The starting design was a 93-residue helical minibinder set against a DUF3757 domain-containing protein from Legionella. All structures and binding effects described here were computed, not measured.

Target sequence: MNKKLSFLLLALICLSLSLYGYKPSRDYLSSLLRSVPKQLSFCPPTNLVVANQDNPQSFEIKGVHWAIDYHGWQAPEKIGFMQVLNQDNKLVCYYQWPNPKKKGTNLWMTVKLSPTVNTKIIPYGSYWSKNNQLCSAGIDACAYEIRQQ

Starting design: SEEERAKLKDALFRIVLIAVEAKSEEDMKEVKEQLEERVPSKKLRKKFLEKFEELKAEAEEELGEEETKKYIANYFFNDGLDDVIDEVEEEEQ

Co-folded model of the target and the binder:
Amino acid sequence: MNKKLSFLLLALICLSLSLYGYKPSRDYLSSLLRSVPKQLSFCPPTNLVVANQDNPQSFEIKGVHWAIDYHGWQAPEKIGFMQVLNQDNKLVCYYQWPNPKKKGTNLWMTVKLSPTVNTKIIPYGSYWSKNNQLCSAGIDACAYEIRQQ
Amino acid sequence: SEEERAKLKDALFRIVLIAVEAKSEEDMKEVKEQLEERVPSKKLRKKFLEKFEELKAEAEEELGEEETKKYIANYFFNDGLDDVIDEVEEEEQ
């Protein structure tokens, strides 16, 4: 009795699993693996932008070289990430902080990445705008990949 | 309110920084989409774009590309956003 009942119950469980499709599709699993590129990059963390703001040439973070646009003001110890723009295979990361001299306004600075020849910037994730040009959701949300062509 | 105005100016200035980098029709489409998302007043969106294009046309006659970007950004950073907002508010009275 117990052996026959056990086989029947096992058969019903297997049939139920097949009927309901509990296994995710191979395409879904492949999509998840492909949606996490091996090497994601981000705009520089705010503290590193501040630490490097006086570098007249460039600075490097994890093998990526950034150039600071000079705007005539000095960033304070704490700055905020504003947005990142991806246009013409170039990234511009924007940072802002309250203007100490004019209440209700912000000062800003930018750092730029132009990839080398034979590389391409590819935005990653769902936080980028429809045409993949703009992301304002935060440094960690505004991911991209630098891909060799 | 002062808080609402400050938020509006911040949103518009973020859009200025995008717009000065725009080189193509696709780039300007992003600018317009951001205006529609962040700036409720249709009249303000129109007035902003008109002023932006006016400044760009004027600056491009005398300045290089990077100087033009800085000129436009500085105009709106100083008083330009207040001037555009005030003009629209006066017309709506």
């Amino acid at each position: 009795m117990n052996k026959k009942l056990s086989f029947l119950l096992l058969a019903l469980i297997c049939l139920s699993l097949s009927l309901y499709g509990y296994k995710p599709s191979r395409d879904y699993l492949s999509s998840l693996l492909r949606s996490v590129p091996k090497q994601l990059s981000f705009c520089p963390p705010t503290n590193l932008v501040v630490a490097n703001q006086d570098n007249p040439q460039s600075f490097e973070i994890k093998g990526v070289h950034w150039a600071i646009d000079y705007h005539g003001w000095q960033a304070p110890e704490k700055i905020g990430f504003m947005q990142v723009l991806n246009q013409d295979n170039k990234l511009v990361c924007y940072y802002q902080w309250p203007n100490p001299k004019k209440k209700g306004t912000n000062l800003w600075m930018t750092v730029k990445l132009s990839p080398t020849v034979n590389t391409k910037i590819i935005p990653y994730g769902s936080y980028w705008s429809k045409n993949n040009q703009l992301c304002s959701a935060g440094i960690d949300a505004c991911a991209y990949e630098i891909r060799q062509q | 309110s002062e808080e609402e105005r400050a938020k509006l100016k911040d949103a518009l200035f973020r859009i200025v920084l995008i717009a000065v980098e725009a080189k193509s029709e696709e780039d300007m489409k992003e600018v317009k989409e951001q205006l529609e998302e962040r700036v409720p007043s249709k009249k303000l969106r129109k007035k902003f774009l008109e002023k932006f294009e006016e400044l760009k046309a004027e600056a491009e006659e005398e300045l290089g590309e990077e100087e033009t970007k800085k000129y436009i950004a500085n105009y709106f950073f100083n008083d330009g956003l207040d001037d555009v907002i005030d003009e629209v508010e006066e017309e709506e009275q």

Helix 1 lay across the target's strands, with F13 against target W108, R14 hydrogen-bonded to target M82 and Q83, L17 among target M82, Y94 and W108, and I18 against target L85 and L134. Helix 2 met target Q87 and the target loop from S129 to L134. On helix 4, F77 rested on target L107 and W108, and D79 formed a salt bridge with target K102. Each trial was made on, and compared with, the best design so far, called the baseline.

When D27T was applied to the binder in trial 1, predicted binding went up. On helix 2, D27 had leaned on target Q87 and hydrogen-bonded to target Q133. Threonine did both and also hydrogen-bonded to Q87, which gained backbone hydrogen bonds with binder E21 and K23. A small neutral hydroxyl may have suited these glutamines better than a carboxylate. D27T entered the baseline.

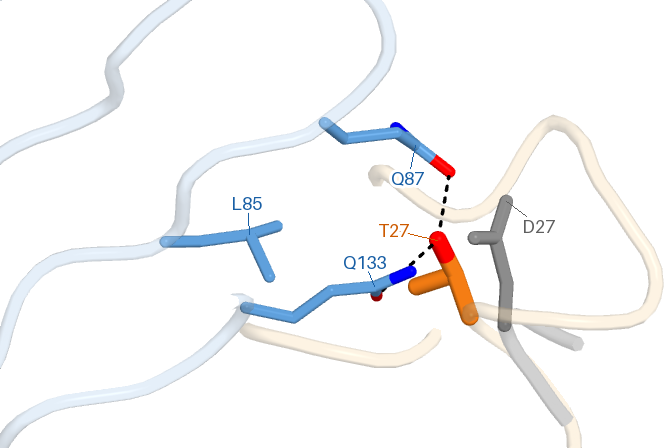
D27T beside target L85, Q87 and Q133, with the old side chain gray, the new one orange and target residues blue. In every panel, a dashed line is a polar contact in that particular model; the text counts only contacts that most of the models share.

For E37K in trial 2, the predicted outcome was a gain of affinity. Neither side chain at this helix 2 position held a lasting contact with the target, so the contacts did not explain the gain. The mutation was carried forward.

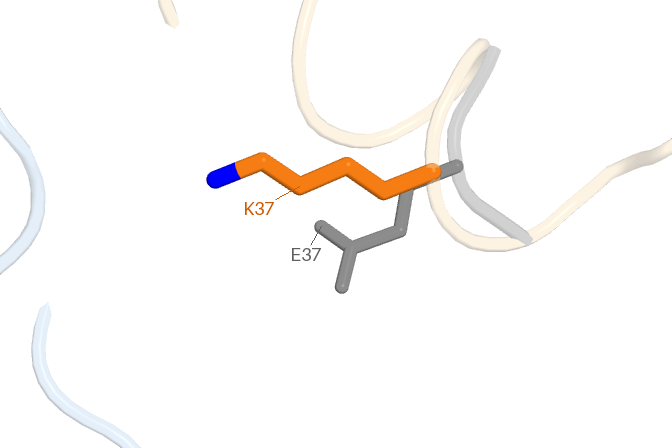
E37K, with no target residue near enough to be drawn.

The E30Q variant of trial 3 lost much of its predicted affinity. From helix 2, E30 had hydrogen-bonded to target S129 and N131. Glutamine still reached target N131 and L134 but let go of S129, while binder F77 lost contact with target W73. Since the two side chains are similar in size, the loop probably favored the carboxylate as a hydrogen-bond acceptor.

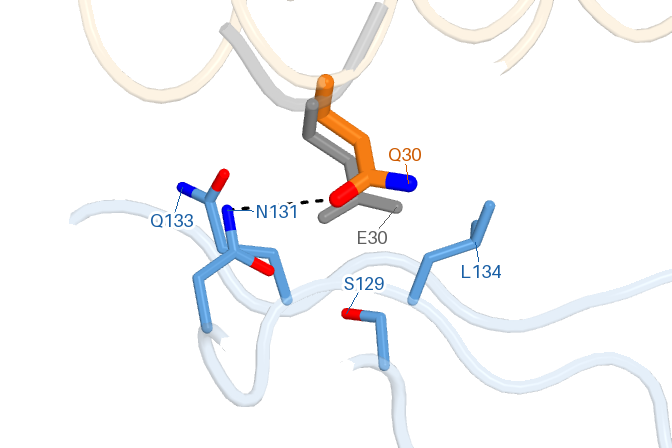
E30Q with target S129, N131, Q133 and L134.

In trial 4, R14W seemed to hurt modelled binding badly. Arginine had lain along target M82 and hydrogen-bonded to its backbone, whereas the tryptophan variant could not be placed reliably. A rigid ring presumably could not copy the reach of arginine's flexible chain and polar tip.

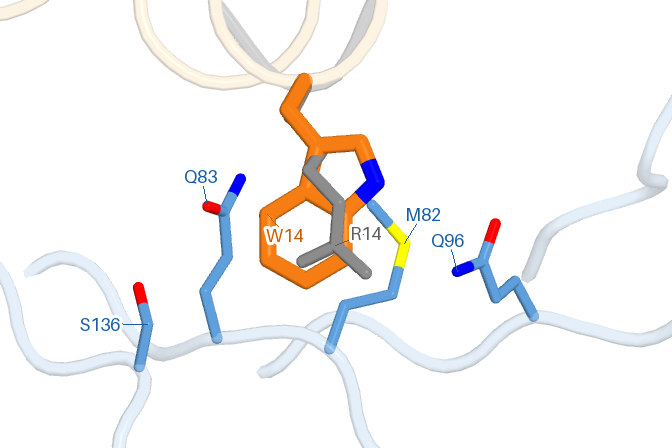
R14W with target M82, Q83, Q96 and S136.

Owing to A22G, E66K and A73P in trial 5, the predicted complex weakened greatly. Loop residue A22 had grazed target Q87; on helix 4, E66 had formed a salt bridge with target K112 and A73 had brushed target W108. No dependable pose emerged. A looser loop, a reversed charge or a proline within the helix could each have been responsible.

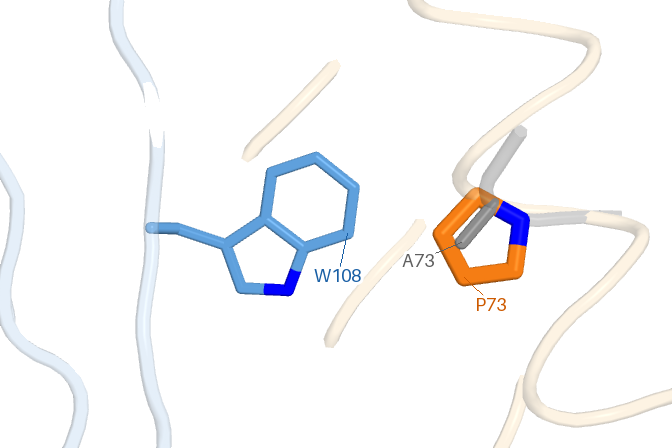
A73P near target W108, with the variant laid onto the earlier design's pose.

When S24G was applied in trial 6, predicted binding fell sharply. S24, in the loop between helices 1 and 2, had only skimmed target Q87, and the variant's placement was uncertain. So slight a contact explained little, though glycine may have made the connection between the helices too flexible.

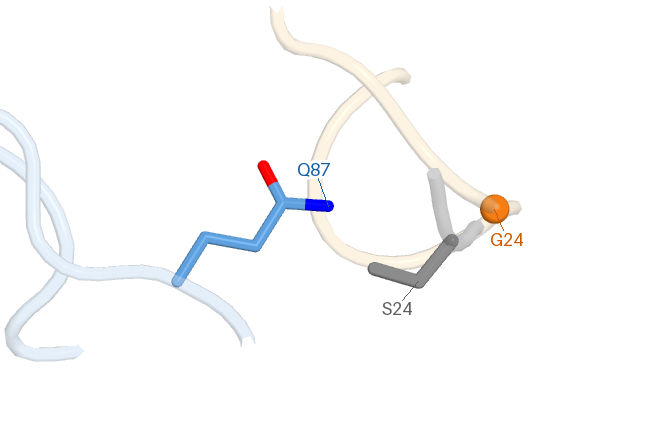
S24G near target Q87.

For K23R, T27N and E66Y in trial 7, the predicted outcome was higher affinity. R23 lost the backbone hydrogen bond to target Q87 and stayed near the like charge of target K90. N27 still rested on Q87 but gave up threonine's hydrogen bonds. Y66 traded the salt bridge with target K112 for glancing contact with target D69, Y70 and H71. Meanwhile, binder E26 gained a backbone hydrogen bond to target Q133, and binder E30 and E33 settled against target Q133 and K130, respectively. Closer seating of helix 2 may have outweighed the losses, although no single mutation could be credited. All three joined the baseline.

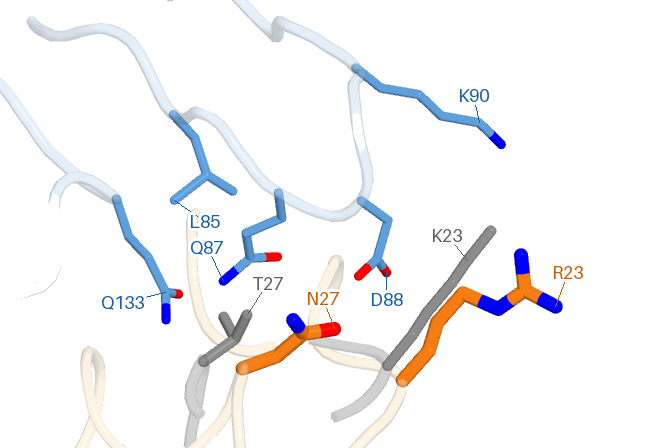
T27N and K23R with target L85, Q87, D88, K90 and Q133.

The F13N, E33V and Y66W variant of trial 8 suffered a large loss of predicted affinity and had no trustworthy pose. It removed the phenyl ring from target W108, shortened the side chain that had met target K130, and enlarged a residue at the interface's edge. These effects could not be separated.

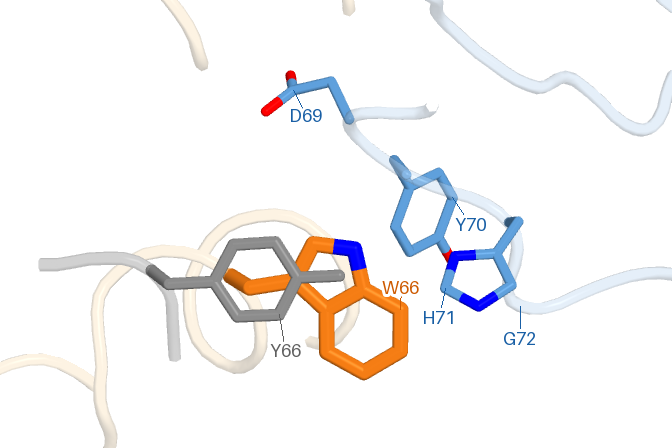
Y66W with target D69, Y70, H71 and G72.

In trial 9, I18V appeared to harm computed binding severely. Valine still touched target L85 and L134, although binder E33 came away from target K130. The surviving contacts did not account for so large a drop; isoleucine's extra carbon may have filled the space between the target's strand and loop more snugly.

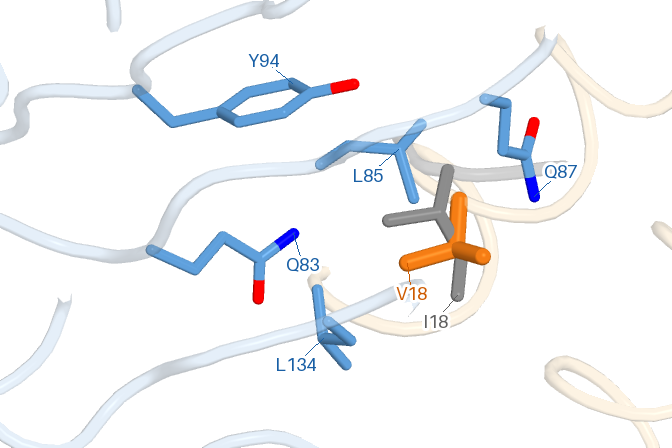
I18V with target Q83, L85, Q87, Y94 and L134.

Owing to E26P in trial 10, the modelled complex became far weaker. E26, early in helix 2, had made a backbone hydrogen bond with target Q133, and the variant found no clear position on the target. Proline lacks an amide hydrogen and restricts the backbone, either of which might have upset that arrangement.

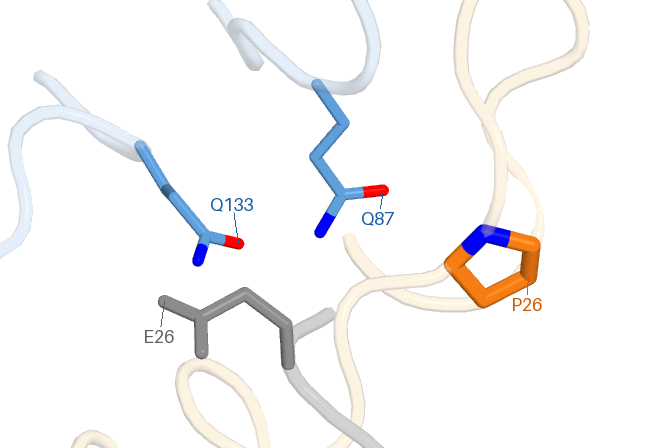
E26P near target Q87 and Q133, superimposed on the earlier design's pose.

With E21D, A22G and F77L applied in trial 11, predicted binding dropped steeply. E21 had rested on target L85, A22 had bordered target Q87, and F77 had covered target L107 and W108. The new pose was unreliable. Shorter side chains and a more mobile loop were plausible causes, but none of these mutations was tested alone.

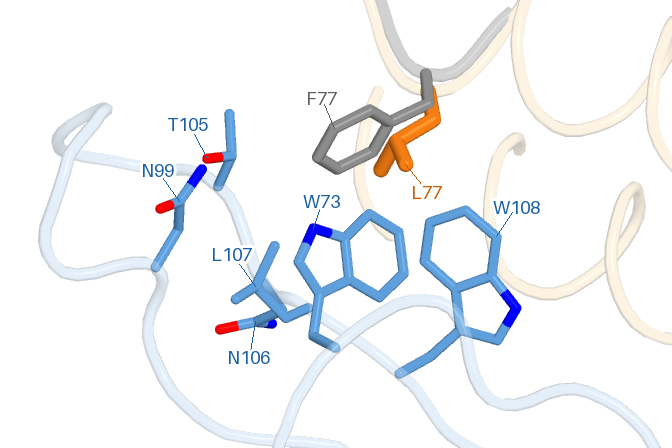
F77L, overlaid on the earlier design's pose, with target W73, N99, T105, N106, L107 and W108.

For F13N, E26Y and K70E in trial 12, the prediction was a heavy loss of affinity. The original residues had met target W108, Q133 and Y70, respectively, and the variant could not be positioned with confidence. Sharing F13N with trial 8 cast suspicion on the missing phenyl ring without isolating it.

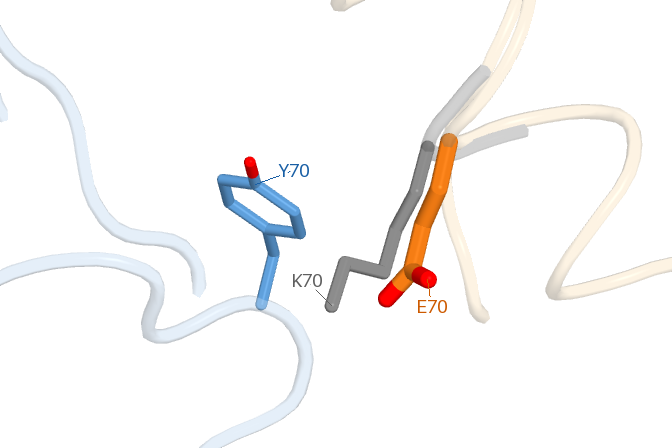
K70E near target Y70, laid onto the earlier design's pose.

The E30S variant of trial 13 lost a great deal of predicted affinity. Serine hydrogen-bonded to target N131 and Q133 but no longer reached target S129 or L134. Binder E26 and E33 also lost their hold on that loop, and a new salt bridge between binder K69 and target D69 did not compensate. As with E30Q, the charge and the bond to S129 were both gone, suggesting that polarity alone was insufficient.

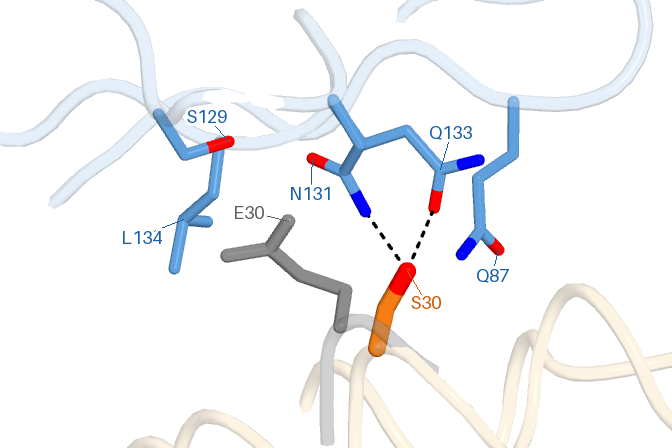
E30S with target Q87, S129, N131, Q133 and L134.

In trial 14, R14I seemed very damaging to predicted binding. Isoleucine stayed against target M82 but lost the hydrogen bonds to target M82 and Q83. A new bond from binder Y66 to the backbone of target Y70 did not rescue it. Position 14 apparently needed hydrogen bonding as well as nonpolar contact.

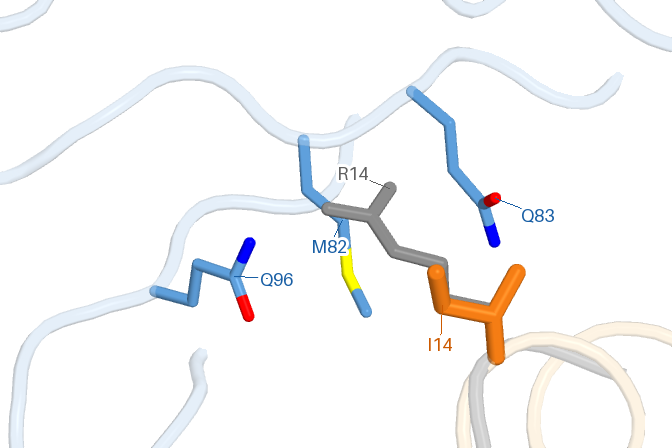
R14I with target M82, Q83 and Q96.

Owing to R14H, E26D and N74Q in trial 15, the computed complex weakened greatly, leaving no reliable pose. E26 had bonded to target Q133, while N74 on helix 4 had lightly touched target Y70 and W108. Histidine falling short of the backbone of target M82 would fit the earlier R14 results, though the other mutations may have contributed.

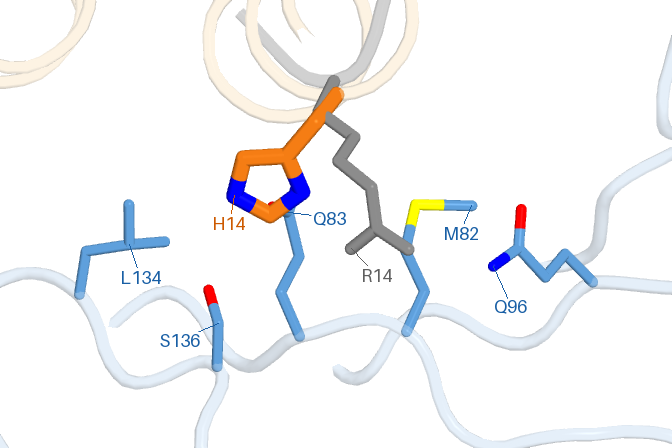
R14H, superimposed on the earlier design's pose, with target M82, Q83, Q96, L134 and S136.

When F13H was applied in trial 16, predicted binding went far down. Phenylalanine had pressed against target W108, and the histidine variant had no well-defined placement. Its ring, though aromatic, was probably too small or too polar for that surface.

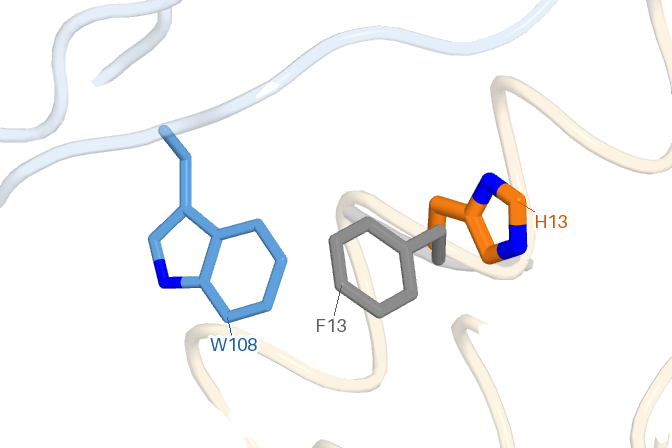
F13H near target W108, overlaid on the earlier design's pose.

For F13V in trial 17, the predicted outcome was a large loss of affinity, again with an uncertain pose. Valine is nonpolar but offers no broad face to target W108. Together with the histidine and asparagine variants, this suggested that position 13 needed both size and hydrophobicity.

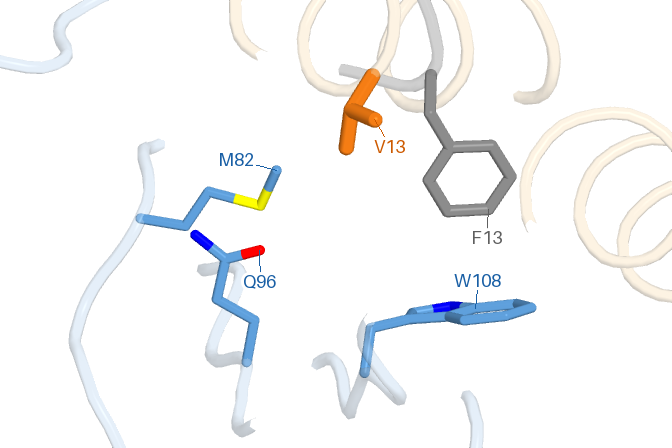
F13V with target M82, Q96 and W108.

The best design was the baseline from trial 7, which carried K23R, D27N (by way of threonine), E37K and E66Y. It was predicted to bind far better than the start, and its interface was modelled with confidence.

Final design: SEEERAKLKDALFRIVLIAVEARSEENMKEVKEQLEKRVPSKKLRKKFLEKFEELKAEAEEELGEYETKKYIANYFFNDGLDDVIDEVEEEEQ

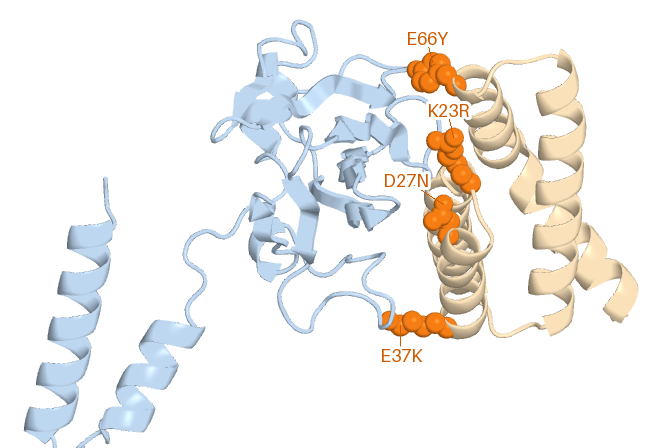
The final complex, with the target pale blue, the binder pale orange and side chains that differ from the start as orange spheres.

Against this target, the predictions favored a binder with a large nonpolar ring at position 13 for target W108, arginine at 14 for the backbone of target M82, isoleucine at 18 for target L85 and L134, and glutamate at 30 for target S129 and N131. Binder L17 and F77 added hydrophobic cover around target W108, although L17 was never varied and F77 never alone. Room for improvement lay around that core, with a small neutral polar residue at 27, lysine at 37 and, in combination with N27, arginine at 23 and tyrosine at 66. The predictions disfavored shrinking the core side chains, replacing R14, neutralizing E30, and putting glycine in the loop after helix 1 or proline in the contacting helices.